Mutating a nanobody against a family 2 glycosyltransferase

The target is a glycosyltransferase family 2 protein from Planctomycetota: MTVDAPSAPVVSIVIPTYNRLDRLAHTLSRIRTNVTTPHEIIIVDGGSTDGTREFLADANGLRVILEPRREGAVRAFNRGFRAALGTYVMWLNDDAHPLPGGVEAAVAFIERFDHVGMVAFYHDWNRDRNVLDSVEHDGMRYSIYNVRGYPYANFGLLRRTLLQQIGYADERYYFFAFDPDMALKIQLHAGLKVVGCRDALVHHDEYHDDRKWADLSVGQDDNAKLFAKWNLPAPNTYPDPAPAYQAMIRDMAMV

The starting nanobody, numbered sequentially along its chain: QVQLQESGGGLVQPGGSLRLSCAASGRIASDADMSWFRQAPGKEREFVAVAEKIRGKTFYADSVQGRFTVSRDDAKNTVYLQMNSLKPEDTAVYYCAIIEFLSESLLILYWGQGTQVTVSA

Backbone model:
């Protein structure tokens, strides 16, 4: 009896984690239930001590990268990004998962539109500032956002070759700002768009624990690095991008 | 320009109580979170408590859970920290901070000047 070599994945899903075993296990279960596109899951463990490593050692169908110590989310993402084998790469937090059909919709969307470099997932962070567009699903609002007028993806999907071309995430950032930076590289250096797919939704149950507040303290300067790198306009000095963005999305839907 | 002014610090005996206040002047985002941090001599600044705007929830560092209560008065742009059952380990400069979110991945911290709390017998 011969066993065929595994097919190359369509999507690589990169997830960094640290000391959140119960959240990670829930997230993995939801991904396995909700994603039907051929995929691989790449876990980058930042030196967990809460049973996560034992759990990962027993798990089937995962690619696992063990960091000797926590060096920040951005470096962890890049370790997963460099290991990715999928045509497309997406990332999630260890407390976030796509809704059913979301990854399939994102892949179909990026394949349909040559000028889209990255698909932004709509997510249920539920804030009112800097919103580009929103959809309703099962009584919850899912939105995408902008940084100083530019669309970005808090959770995104892009071609692996484009991710390589833009040099992955900028490791000058520690925890924050790398995802707006990636979107700016795509739009301003590669000349491609970052666009939300209204059928591509992510549930993000933002978890509040000591890890969150430690990360905020260490990463508080990351935003200043972003603003200086790109010379971004000051707040309230640029037009609201939402009406023009929403018009663009409607026009794209008619093609 | 956001400016923050803490008040209510001082010297107190172990087991005692203090109430800190921090008033923000200037324009703050309507969805901003209000928080307290502290810094003991020779130590890094550490999180104490936060009062979230949108979800209306409060969170505390493990070391102060059950003893400290954070609250906010949005009409006055003021955050409070009620500190009960104070211990010598609570001795620090206490800073308020306003947390403005530009996005889930981007935030700005505005810091107050700090107020000294000293707990000694």
């Amino acid at each position: 009896m011969t066993v065929d070599a595994p097919s190359a994945p369509v999507v690589s899903i990169v997830i960094p984690t640290y000391n959140r075993l119960d959240r990670l296990a829930h997230t993995l279960s939801r991904i396995r239930t909700n994603v039907t596109t051929p995929h691989e899951i790449i876990i980058v463990d930042g030196g967990s001590t809460d049973g996560t490593r034992e759990f990962l050692a027993d798990a089937n169908g995962l690619r696992v990268i063990l960091e000797p110590r926590r060096e920040g989310a951005v470096r962890a993402f890049n370790r997963g990004f460099r290991a990715a084998l999928g045509t497309y790469v997406m990332w999630l937090n260890d407390d976030a998962h796509p809704l059913p059909g979301g990854v399939e919709a994102a892949v179909a969307f990026i394949e349909r539109f040559d000028h889209v470099g990255m698909v932004a997932f709509y997510h249920d962070w539920n804030r009112d500032r800097n919103v580009l567009d929103s959809v309703e699903h099962d009584g919850m609002r899912y939105s995408i956002y902008n940084v100083r007028g530019y669309p970005y993806a808090n959770f995104g999907l892009l071609r692996r070759t484009l991710l390589q071309q833009i040099g992955y995430a900028d490791e000058r950032y520690y925890f924050f700002a790398f995802d707006p930076d990636m979107a700016l590289k795509i739009q301003l250096h590669a000349g491609l768009k970052v666009v939300g797919c209204r059928d591509a939704l992510v549930h993000h149950d933002e978890y509040h624990d000591d890890r969150k507040w430690a990360d905020l303290s260490v990463g508080q300067d990351d935003n200043a690095k972003l603003f200086a790198k790109w010379n971004l306009p000051a707040p309230n000095t640029y037009p609201d991008p939402a009406p023009a963005y929403q018009a663009m999305i409607r026009d794209m839907a008619m093609v | 320009q956001v400016q923050l002014q803490e008040s209510g610090g001082g010297l107190v005996q172990p087991g005692g109580s203090l109430r800190l206040s921090c008033a923000a002047s200037g324009r703050i985002a309507s969805d901003a979170d209000m928080s307290w941090f502290r810094q003991a001599p020779g130590k890094e600044r550490e999180f104490v408590a936060v009062a979230e705007k949108i979800r209306g929830k409060t969170f505390y560092a493990d070391s102060v859970q059950g003893r400290f209560t954070v609250s906010r008065d949005d009409a006055k742009n003021t955050v409070y920290l009620q500190m009960n059952s104070l211990k010598p380990e609570d001795t620090a400069v206490y800073y308020c901070a306003i947390i403005e979110f530009l996005s889930e991945s981007l935030l700005i911290l505005y810091w107050g000047q700090g107020t000294q709390v000293t707990v000694s017998a």

All structures and effects on binding here are computed predictions, not measurements.

Q: Briefly, what does F101P+E104R+L107R do to binding?

A: It impairs predicted binding. In the starting CDR3, F101 rests against target W125 and R127, E104 hydrogen-bonds to target N154 and H204, and L107 touches target L216. The variant has no reliable pose, so new contacts cannot explain the loss.

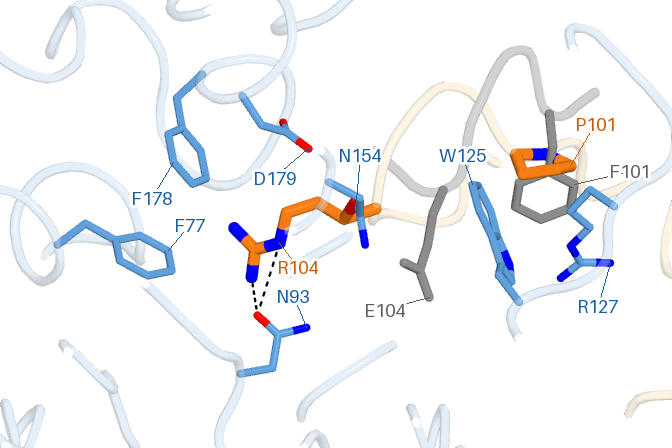
E104R and F101P near target W125, R127 and N154, with old side chains gray, new ones orange and target residues blue. These views use one predicted model apiece and draw its polar contacts as dashes; the text follows the consensus of the predictions, so the two can differ.

Q: True or false: with I54E+E104P, the nanobody binds less well than the starting design.

A: False; it is predicted to bind better. In CDR2, E54 keeps the contact with target R127. P104 gives up the glutamate's hydrogen bonds but still lies against target H123, W125 and N154, and adds Y145. Removing a negative charge near target E206 may help, as may stiffening the loop. This becomes the best design so far.

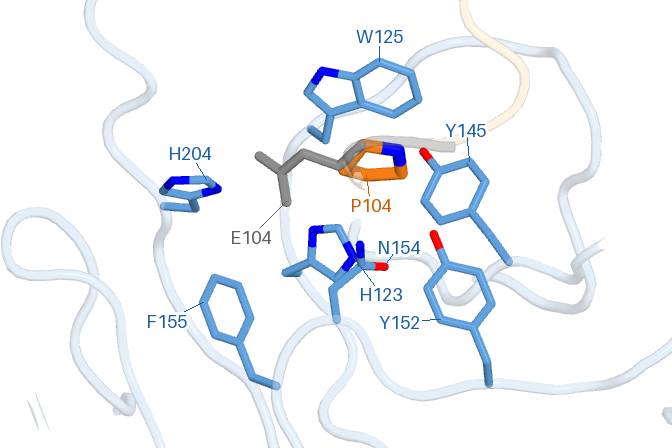
E104P among target H123, W125, Y145 and N154.

Q: If the nanobody also carried E52D+S103D+L107P, would binding get stronger?

A: Yes, by prediction, and all three mutations stay. In CDR2, D52 preserves the hydrogen bond to target H208. D103 trades a hydrogen bond to target Y152 for a salt bridge with R148. P107 keeps leucine's contact with target L216 and its backbone hydrogen bond to N223, while adding F176, an aromatic partner suited to a proline ring.

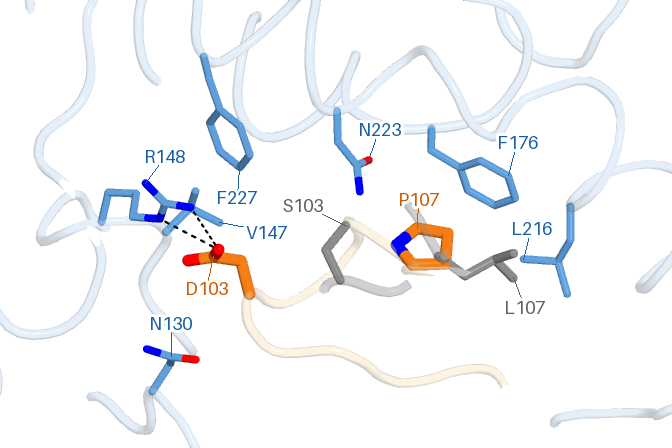
S103D and L107P near target R148, F176 and L216, with the old binder laid onto the new pose.

Q: Is this binder improved by F59H+P107V?

A: It appears not; predicted binding is far worse. F59, in CDR2, had leaned on target H208, and P107 on target F176 and L216. No trustworthy pose emerges, leaving the cause open.

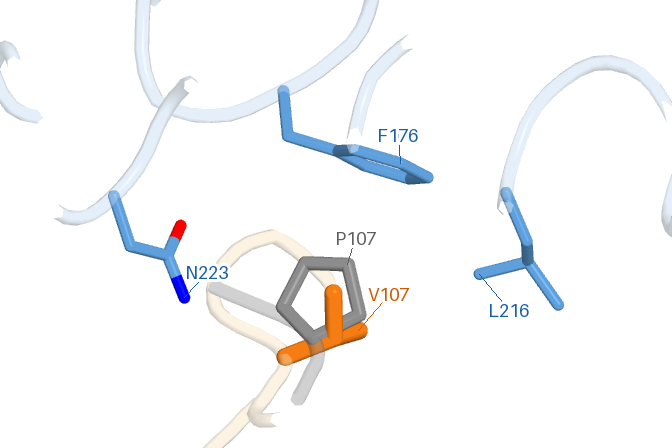
P107V beside target F176, L216 and N223.

Q: Before I order D103G+P104N, does it hurt binding?

A: Yes, predicted binding suffers greatly. The mutations remove the side chains that paired with target R148 and nestled against target W125, Y145 and Y152. Glycine and asparagine could loosen CDR3, though there is no dependable pose to check.

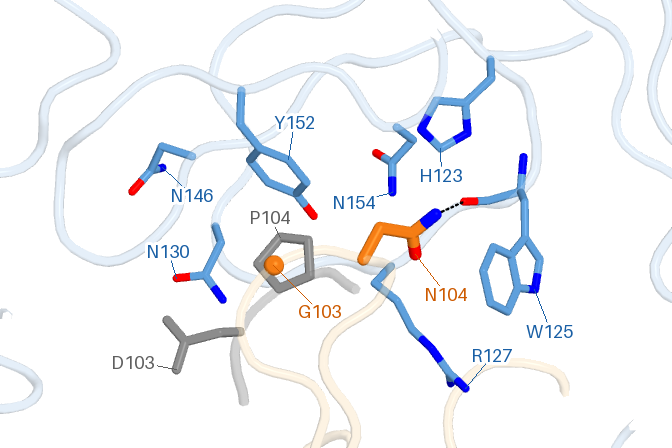
P104N and D103G near target W125, N130 and Y152.

Q: In short, how does D33Q+P104M affect binding?

A: It sharply impairs predicted binding. In CDR1, Q33 only grazes target R127, where aspartate made a salt bridge. M104 leaves target W125 and Y145 and reaches P180, L226 and F227, while the nanobody's S105 loses its hydrogen bond to target D179. The new hydrophobic contacts may come at the cost of the loop's fit.

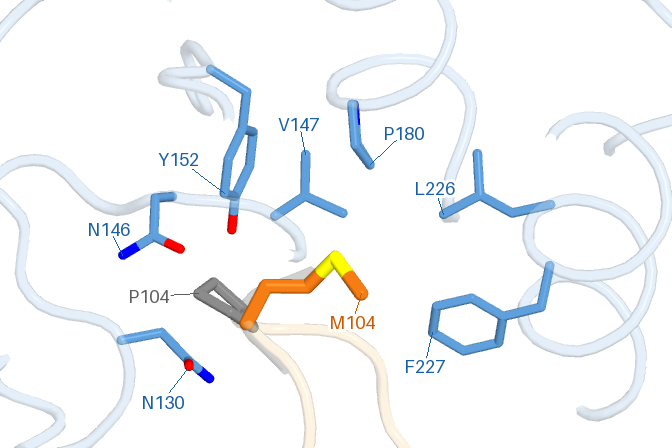
P104M among target V147, Y152, L226 and F227.

Q: True or false: F59E+L102I+P107A binds less well than the best design so far.

A: True, far less well in the prediction. E59 hydrogen-bonds to the backbone of target H208, and I102, whose predecessor hardly engaged, makes a backbone hydrogen bond to target N130. But the small A107 loses target L216, and the nanobody's D103 loses its salt bridge with target R148. Those losses plausibly outweigh the gains.

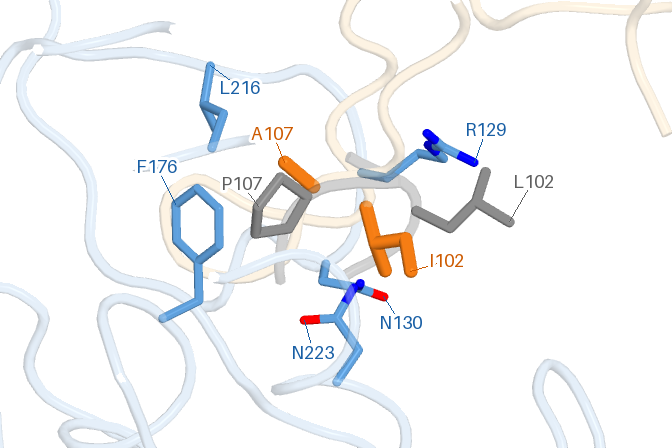
P107A and L102I near target N130, F176 and L216.

Q: Would binding strengthen if the nanobody carried D33N+R55M+L102P?

A: Yes, it is predicted to, making this the best design so far. N33 exchanges the salt bridge with target R127 for contact with W213. In CDR2, M55 lies against target Y207 and H208, where arginine had no steady partner, and P102 settles against target R129. The pose shifts, letting framework R45 and F47 hydrogen-bond to target Q220 and S217, respectively. No single mutation can claim the gain.

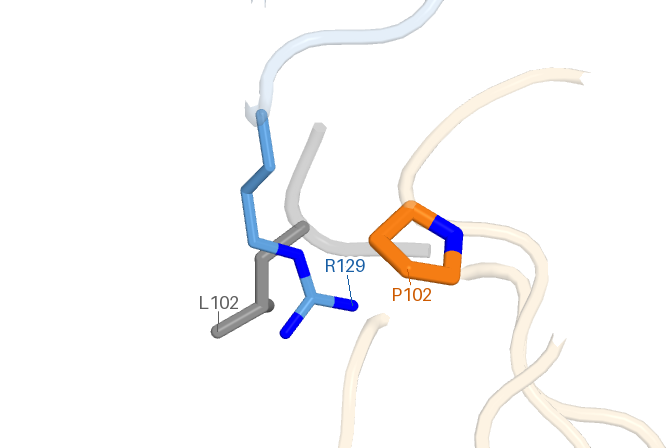
L102P beside target R129, with the old binder laid onto the new pose.

Q: Does F59W+D103E+P107I improve this binder?

A: Apparently not; predicted binding falls steeply. W59 touches target Y207 and H208 but loses D209, D210 and W213. E103 swaps hydrogen bonds to target N130 and Y152 for a salt bridge with R148, and I107 adds target L216 and Q220. The pose moves, breaking framework R45's bonds to target Q220 and bringing framework E46 near target D210, where like charges may repel.

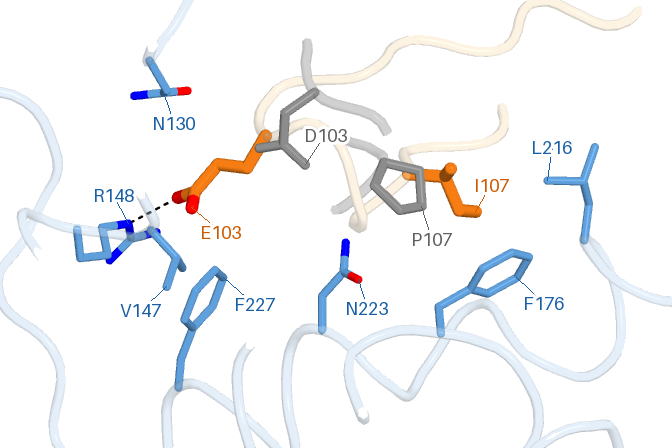
D103E and P107I near target R148, F176 and L216.

Q: Before N33V+E100L+P107L goes on the order sheet, does it hurt binding?

A: Yes, badly, according to the prediction. N33 had touched target W213 and P107 target F176, while E100 in CDR3 formed a salt bridge with target R129 that leucine cannot make. Without a credible pose, the contacts cannot settle which mutation matters.

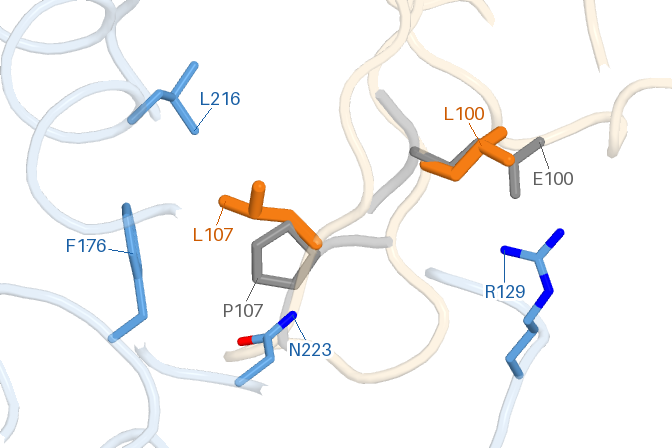
P107L and E100L near target R129, F176 and L216.

Q: Briefly, what happens to binding with V50I+L109Y?

A: Predicted binding weakens. At the end of CDR3, Y109 lies against target L216 and Q220, which leucine only brushed, and hydrogen-bonds to the L216 backbone. In CDR2, I50 touches target W213 as valine did, but the nanobody's D52, I99 and F101 lose their contacts with it. Extra bulk may disturb the fit around that tryptophan.

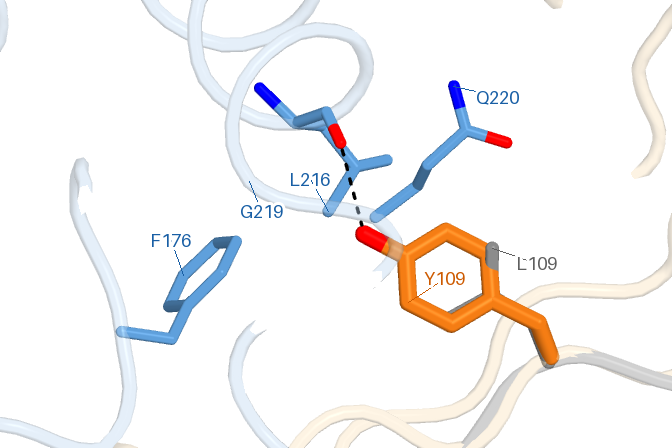
L109Y beside target L216 and Q220.

Q: True or false: N33D+M55R+P104D binds less well than the best design so far.

A: True; predicted binding is much weaker. D33 regains its salt bridge with target R127 but sits near negatively charged E206. R55 loses methionine's contacts with target Y207 and H208. D104 keeps target Y145 and adds Y152, but leaves H123, W125 and N154. The pose shifts, and the framework's hydrogen bonds to target S217 and Q220 disappear.

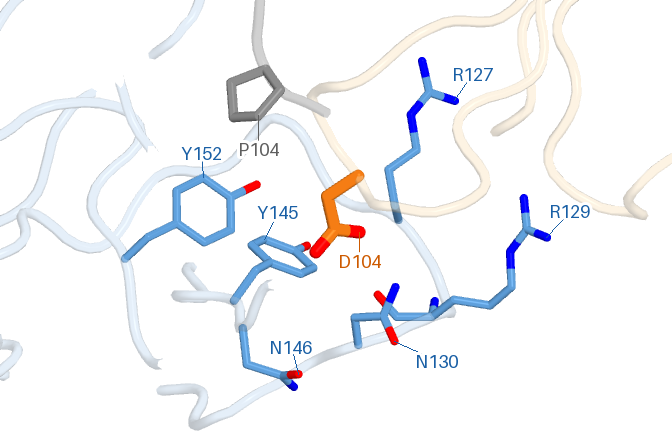
P104D near target Y145 and Y152, with the old binder laid onto the new pose.

Q: If the nanobody carried M55R+P104L, would it bind more strongly?

A: No, it is expected to bind far more weakly. This time R55 forms a salt bridge with target E206 and a hydrogen bond to H208, though it nears positively charged R127. L104 keeps target W125 and Y145 but trades H123 and N154 for R127 and R129. Again the pose moves and the framework loses its bonds to target S217 and Q220, which the new pairings seem unable to offset.

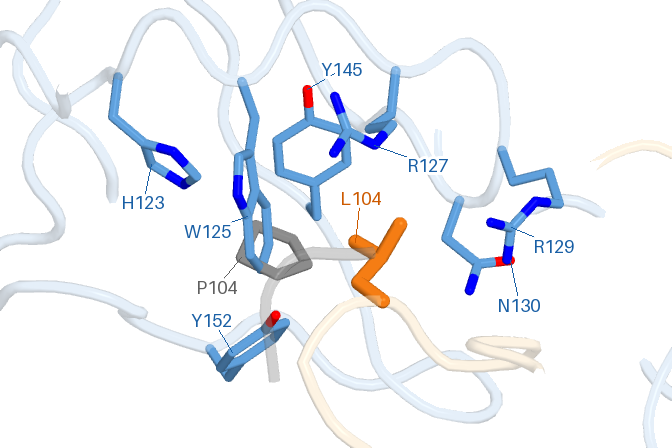
P104L among target W125, R127, R129 and Y145.

Q: Is the binder improved by D31Y+D52Y?

A: It seems not; predicted binding is far poorer. D31, in CDR1, had a salt bridge with target R127, and D52 hydrogen-bonded to target H208 and W213. Tyrosine removes both charges and might crowd these sites, but no convincing pose is available to confirm that.

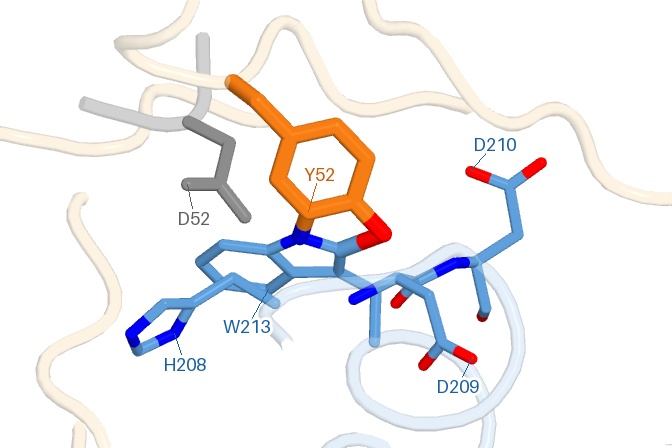
D52Y beside target H208, D210 and W213.

Q: Before I order A29V+D103N+I108W, will binding suffer?

A: Yes, it is predicted to. In CDR1, V29 skims target R129 just as alanine did. N103 keeps the hydrogen bond to target N130 and adds one to the N146 backbone, but loses the one to Y152. In CDR3, W108 reaches target N223 and F227, where isoleucine had no steady contact. Neighbouring S105 loses its packing against target Y152 and P180, perhaps reflecting a displaced loop.

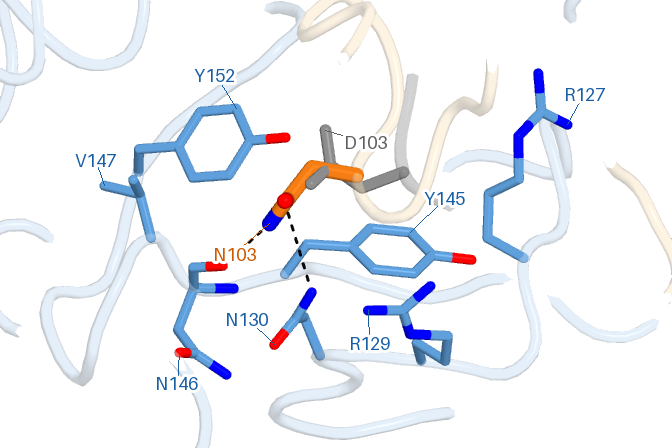
D103N near target N130, N146 and Y152.

Q: In short, what does E54I+D103S do to binding?

A: It improves predicted binding, and both mutations, which restore starting residues, are kept. I54 gives up a salt bridge with target R127 but lies against E206 and H208 without glutamate's likely repulsion from E206. S103 keeps the hydrogen bond to target Y152 and lets go of N130 and Y145. Both residues had been replaced in improved variants, so their value may depend on the pose or on accompanying mutations.

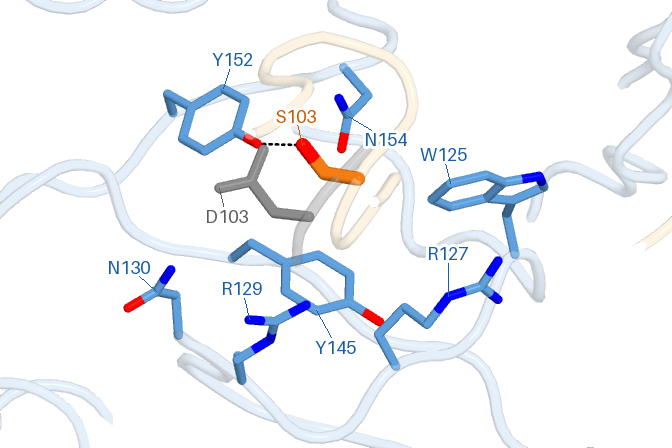
D103S near target N130, Y145 and Y152.

The best design overall carries D33N+E52D+R55M+L102P+E104P+L107P. It has a confidently modelled interface and is predicted to bind far better than the start: QVQLQESGGGLVQPGGSLRLSCAASGRIASDANMSWFRQAPGKEREFVAVADKIMGKTFYADSVQGRFTVSRDDAKNTVYLQMNSLKPEDTAVYYCAIIEFPSPSLPILYWGQGTQVTVSA

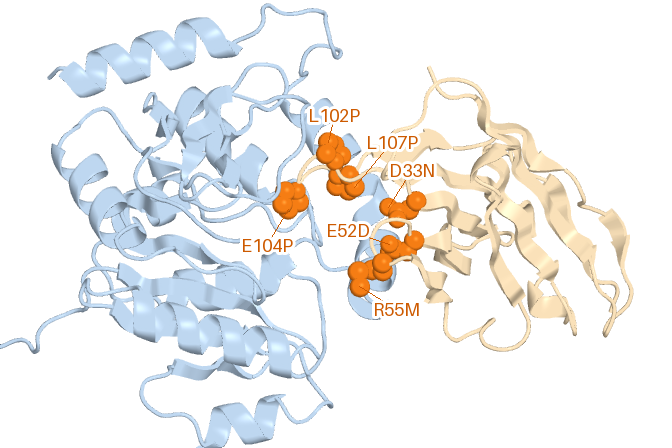
The final complex, with the target pale blue, the nanobody pale orange and side chains that differ from the start as orange spheres.

What does this target want? The predictions favor close packing around target H208 and W213: compact N33, V50 and D52, alongside hydrophobic F47, I54, M55, F59, I99 and F101. They favor acidic D31 and E100 opposite target R127 and R129, and a pose in which framework R45 and F47 hydrogen-bond to target Q220 and S217.

In CDR3, they favor prolines at 102, 104 and 107, against target R129, W125 and F176 respectively. Between these, small polar S103 bonds to target Y152 and S105 to target N154 and D179, while hydrophobic L106 meets target V147 and P180.

The predictions discourage replacing P104 or P107, adding bulk around target W213, and placing acids near target E206 or D210. Every variant combines mutations, so these preferences are inferences. Above all, the predictions favor preserving the overall fit, since several variants gain a salt bridge or hydrophobic contact and still fare worse.